User: The target is a phosphopantetheine-binding protein from Mycobacteriales.

Target sequence: MADRGGVPPPVFTPTRYRPPHTPTEHIIADTFAEVLGLDRVGLDDNFFTLGGDSLLATRATTRLQLALNTEIPIRTLFDTPTVTDLANHLH

Starting minibinder: MRERLRRVMERLAREFGLEFSETPKGNFEVSADGEVLGRARVTSDGERLVFLAEVGDWRITLQVPASPSMDPERLRRYVRDELREAVRRYRAAQ

Advisor: All structures and binding effects here are predictions, not measurements, and may be mistaken.

User: What does A86V do?

Advisor: It is predicted to strengthen binding greatly, and this variant becomes the parent sequence. In the binder's second helix, A86 rests against target F12, whereas V86 has no lasting target contact. Nearby, binder Y78 now meets target P10, and binder E82 meets target F12. The valine may act indirectly, by changing how the helix sits.

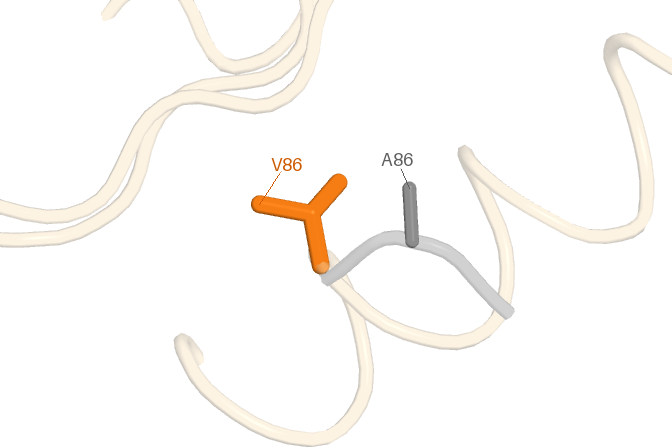
A86V, with the old binder overlaid on the new pose, the old side chain gray and the new orange; target residues, blue elsewhere, are too distant to draw. In every panel, a dashed line is a polar contact in that particular model; the text follows the consensus of the predictions, so the two can differ.

User: What about R39S, in the third strand?

Advisor: Predicted binding is about the same, so the parent sequence stays. Serine gives up the arginine's salt bridge to target D39, which suggests that this charge pair contributes little.

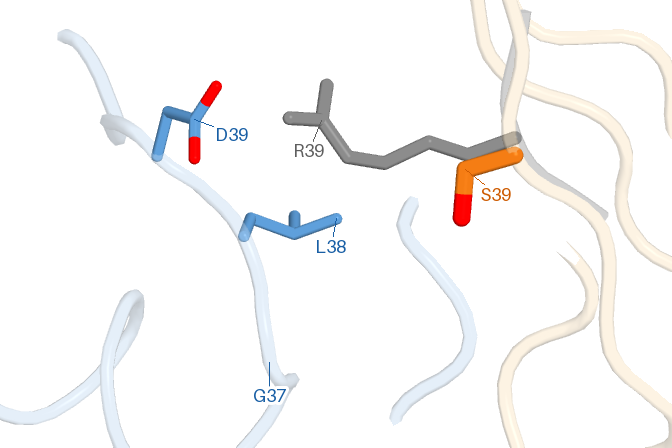
R39S beside target G37, L38 and D39.

User: And N27Y, D57F, Q63M and E82F together?

Advisor: This variant is predicted to weaken binding and is set aside. Y27 lies against target G37 and L38, keeping a hydrogen bond to the L36 backbone but losing the one to G37. M63 still touches target T49 but loses its backbone pairing with V11. F57 and F82 preserve the contacts with target Y17 and F12, respectively. The lost hydrogen bonds may matter, but no single edit can be blamed.

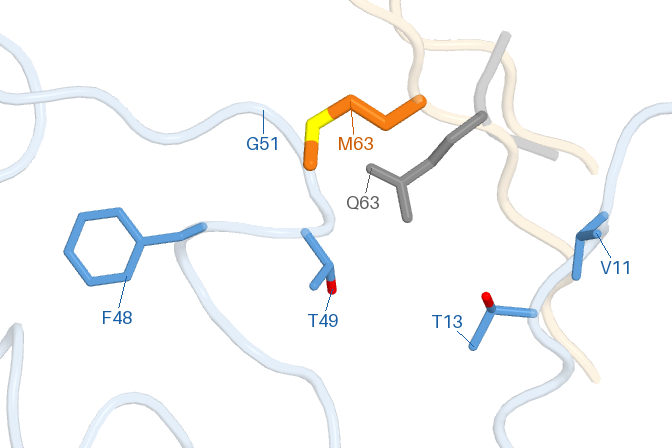
Q63M with target V11, T13, F48, T49 and G51.

User: How does L52Q fare?

Advisor: It is predicted to weaken binding sharply and is dropped. From the fourth strand, leucine nestles against target L38 and L50, which glutamine only grazes. A polar amide is probably a poor partner for these two hydrophobic side chains.

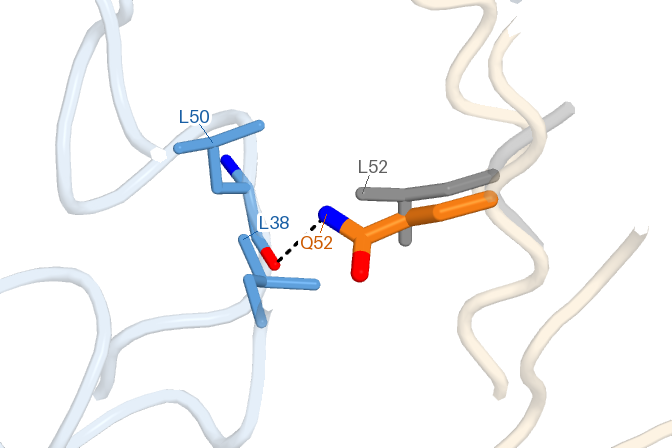
L52Q with target L38 and L50.

User: What happens with Q63L and V64I, in the fifth strand?

Advisor: The pair is predicted to weaken binding, so neither is kept. L63 retains the backbone pairing with target V11 and the contact with T49, while I64 sits more fully against target P10 than valine does. These contacts do not explain the decline.

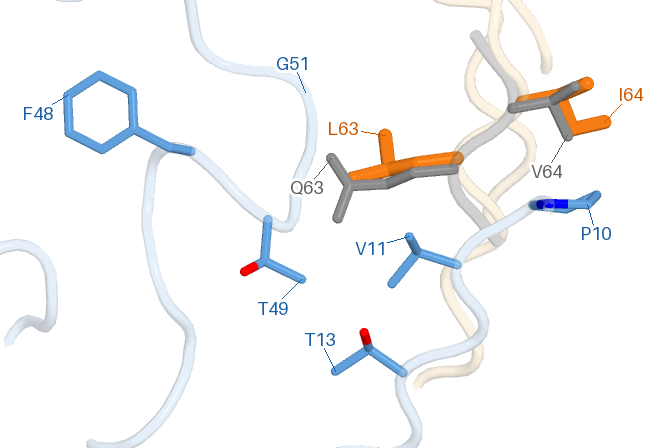
Q63L and V64I near target P10, V11 and T49.

User: What does E82S do on the second helix?

Advisor: Binding is predicted to weaken greatly, and E82 stays. Both side chains touch target F12, but binder Q63 trades its backbone pairing with target V11 for hydrogen bonds to the backbone of target F48 and T49. Serine is shorter and less favorable in helices, so it may unsettle this region.

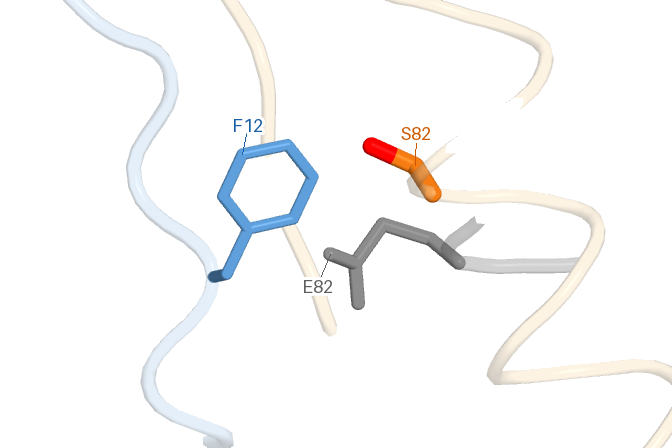
E82S beside target F12.

User: And L52I?

Advisor: This edit is predicted to weaken binding, leaving the parent sequence unchanged. Isoleucine is hydrophobic too, but it branches closer to the backbone and here only brushes target L38 and L50. Shape seems to matter as well as greasiness.

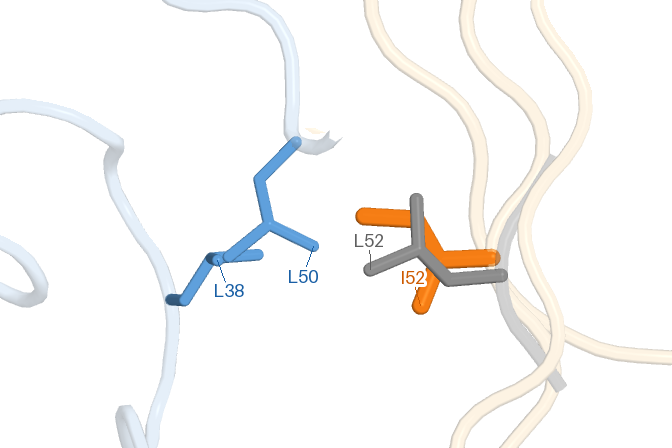
L52I with target L38 and L50.

User: What about E54W with Q63W?

Advisor: Together they are predicted to weaken binding severely and are discarded. In the parent sequence, E54 forms a salt bridge with target R40, and Q63 contacts target V11 and T49. The variant cannot be placed reliably on the target, so its contacts are unknown. Two bulky rings may be hard to accommodate.

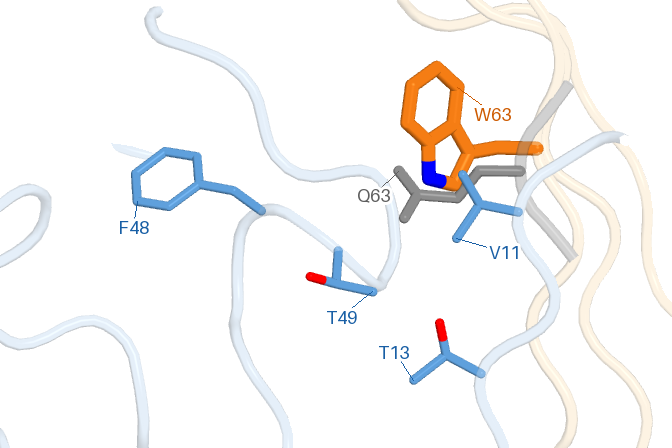
Q63W with target V11, T13, F48 and T49.

User: How do L52F and R59M do?

Advisor: They are predicted to weaken binding greatly, and neither carries forward. Binder R59 forms a salt bridge with target D45, hydrogen-bonds to the backbone of target R40 and leans on target L50. Methionine loses all of that, keeping only the backbone pairing with target T15. Meanwhile, F52 touches target L50 but no longer L38. Either edit, or both, could be responsible.

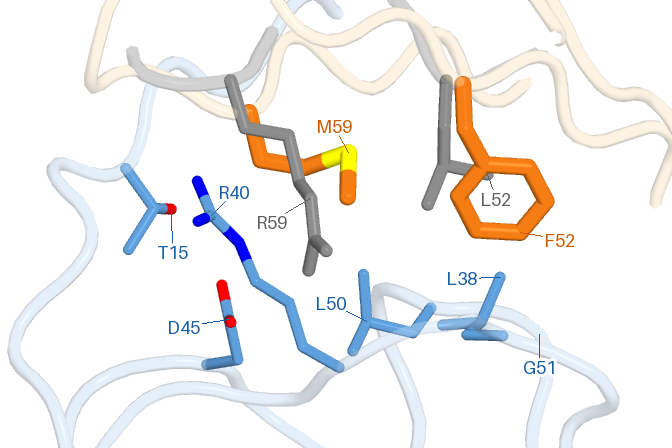
R59M and L52F with target T15, L38, R40, D45 and L50.

User: What about I60M and Q63E?

Advisor: This pair is predicted to strengthen binding and joins the parent sequence. On the fifth strand, I60 touches only target F12, while the longer, flexible methionine also reaches T13 and P14. E63 keeps the glutamine's contacts with target V11 and T49. The broader packing is a plausible cause, though the two edits are not separated.

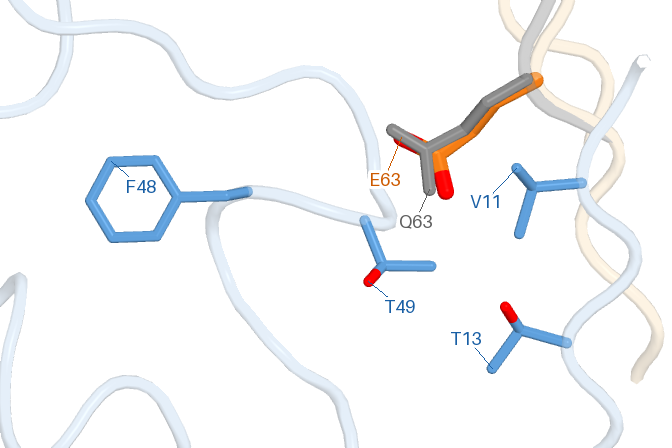
Q63E with target V11, T13, F48 and T49.

User: What comes of K25F, N27W, L52I and P72V?

Advisor: The combination is predicted to strengthen binding and becomes the parent sequence. In a binder loop, F25 lies against target L36 and G37, giving up the lysine's hydrogen bond to the target E34 backbone but removing a positive charge near target R63. On the second strand, W27 keeps the hydrogen bond to target L36, loses the one to G37 and covers L38. Position 72 makes no stable target contact either way.

I52 now fits against target L38 and L50, although L52I alone is unfavorable. The new aromatic residues may reshape the fit around it, but the credit belongs to the group.

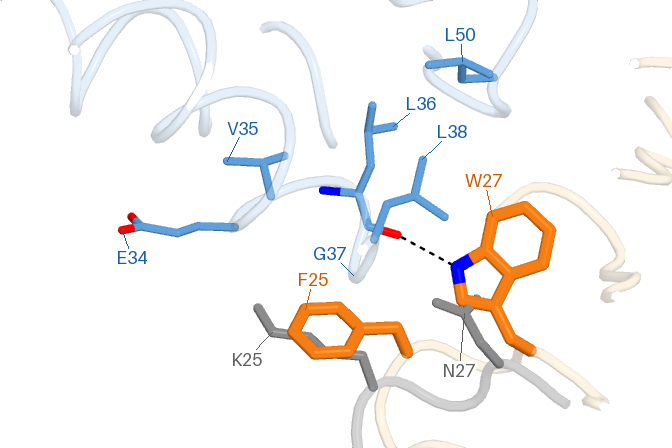
K25F and N27W near target E34, L36, G37, L38 and L50.

User: And F25K with R39Y?

Advisor: Predicted binding hardly changes, so the parent sequence stands. K25 loses the packing against target L36 but gains a salt bridge and a hydrogen bond with target E34. Y39 loses the arginine's contact with target L38 and its salt bridge to D39. Gains and losses may cancel, or both positions may be tolerant.

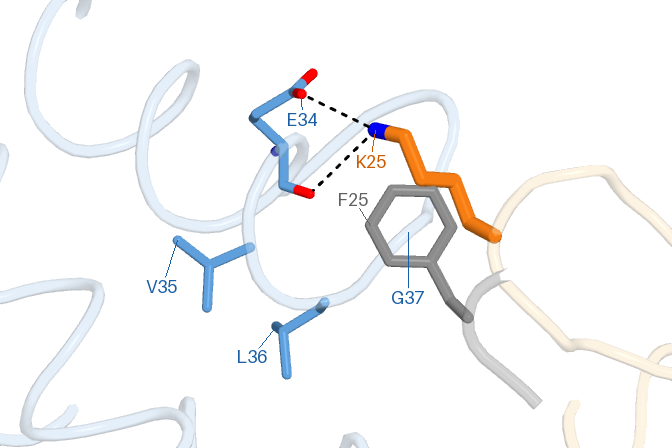
F25K with target E34, V35, L36 and G37.

User: What do S44V and I52F do?

Advisor: They are predicted to weaken binding drastically and are dropped. No dependable bound structure emerges, so only the old contacts offer clues. Valine lacks the hydroxyl that lets the S44 side chain hydrogen-bond to target D53, and phenylalanine may be too bulky for the spot against target L38 and L50.

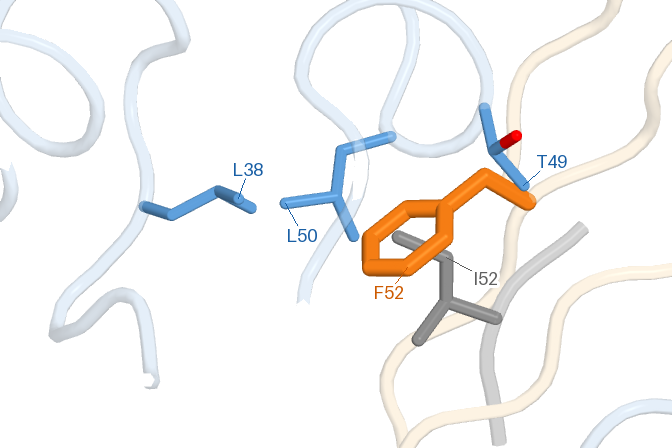
I52F with target L38, T49 and L50.

User: How about S44K and V79L?

Advisor: Binding is predicted to stay about level, and the edits are not kept. K44 retains its backbone hydrogen bond to target D53 but loses the side-chain one. It also reaches target L55 and L56, which may offset that loss and the nearby positive charge of target R59. L79 loses the valine's faint contact with target F12.

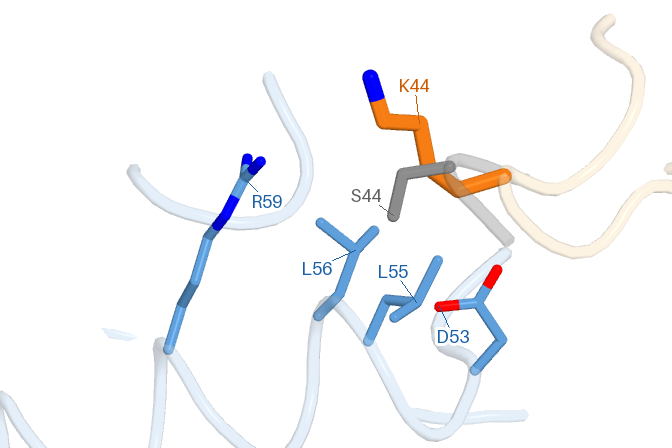
S44K with target D53, L55, L56 and R59.

User: And V79R?

Advisor: It is predicted to weaken binding greatly, so V79 remains. Valine only skims target F12, and arginine finds no steady partner, so direct contacts explain little. A long, charged side chain may disturb how the second helix packs within the binder.

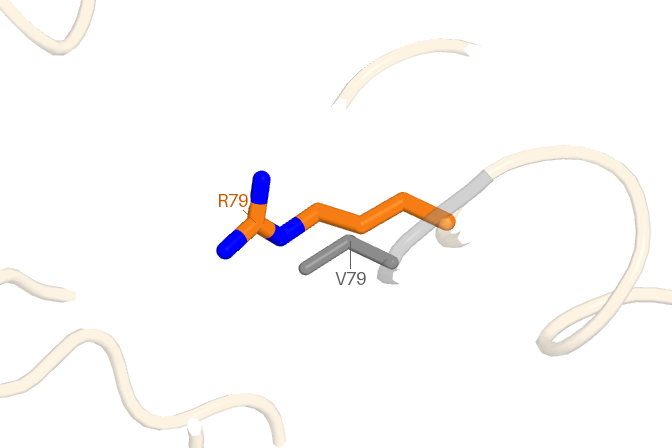
V79R, with the old binder overlaid on the new pose and no target residue near enough to draw.

User: What about F25L, S44D, I52V and D57E?

Advisor: This set is predicted to weaken binding and is not adopted. The smaller L25 and V52 make only glancing contacts where their predecessors rest against target L36, G37, L38 and L50. D44 keeps its backbone hydrogen bond to target D53 but puts two negative charges together. E57 adds a salt bridge to target R16, apparently too little to compensate.

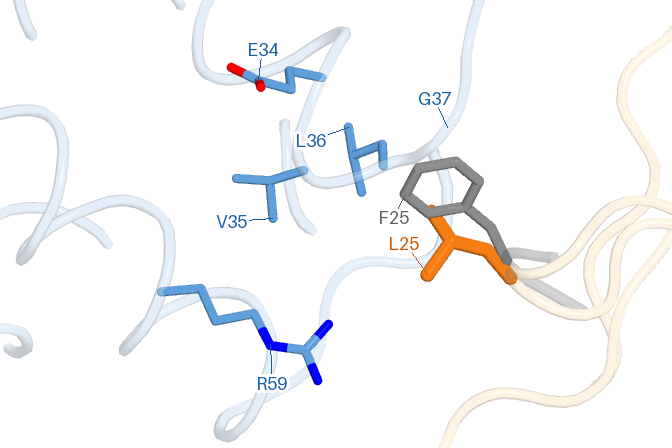
F25L with target E34, V35, L36, G37 and R59.

User: What does M60K do?

Advisor: It leaves predicted binding essentially unchanged, and M60 stays. Lysine lies against target F12 and P14 as methionine does, probably using the hydrocarbon part of its long side chain.

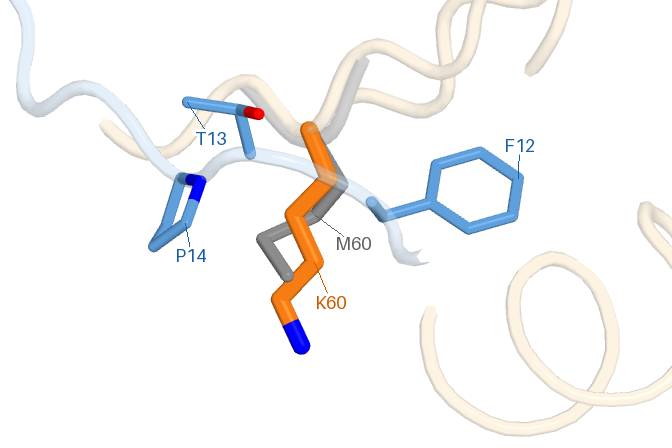
M60K with target F12, T13 and P14.

User: Which design is best overall?

Advisor: It is the one carrying K25F, N27W, L52I, I60M, Q63E, P72V and A86V. Together these edits are predicted to strengthen binding greatly over the start, and the interface is modelled with confidence.

Final sequence: MRERLRRVMERLAREFGLEFSETPFGWFEVSADGEVLGRARVTSDGERLVFIAEVGDWRMTLEVPASPSMDVERLRRYVRDELREVVRRYRAAQ

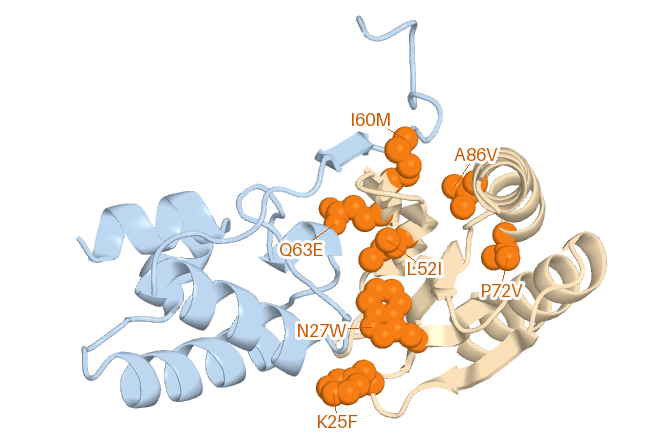
The whole final complex, with the target pale blue, the binder pale orange and side chains that differ from the start as orange spheres.

User: What does this target want from a binder?

Advisor: The predictions favor a binder strand and its adjoining loop running along the target backbone, with binder D57, R59 and T61 pairing with target Y17, T15 and T13. Arginine at binder position 59 also reaches target D45 and R40. Binder W58, M60, L62, Y78 and E82 cover the target stretch from P10 to R16, and either methionine or lysine suits position 60. On the binder's second helix, the predictions prefer valine over alanine at 86, valine over arginine at 79 and glutamate over serine at 82, so residues with little direct contact deserve attention too.

Target L38 and L50 favor a well-fitted aliphatic side chain at binder position 52: leucine, or isoleucine in the variant that also brings F25 and W27. Glutamine there is strongly disfavored, and the combinations containing phenylalanine or valine also lose ground. Near target D53, serine at binder position 44 supplies hydrogen bonds and lysine appears tolerated, while the salt bridge from binder R39 seems dispensable.

With less certainty, because these edits come only in groups, the predictions argue against valine or aspartate at binder position 44, methionine at 59 and hydrophobic replacements at 63, where the favored designs have glutamine or glutamate.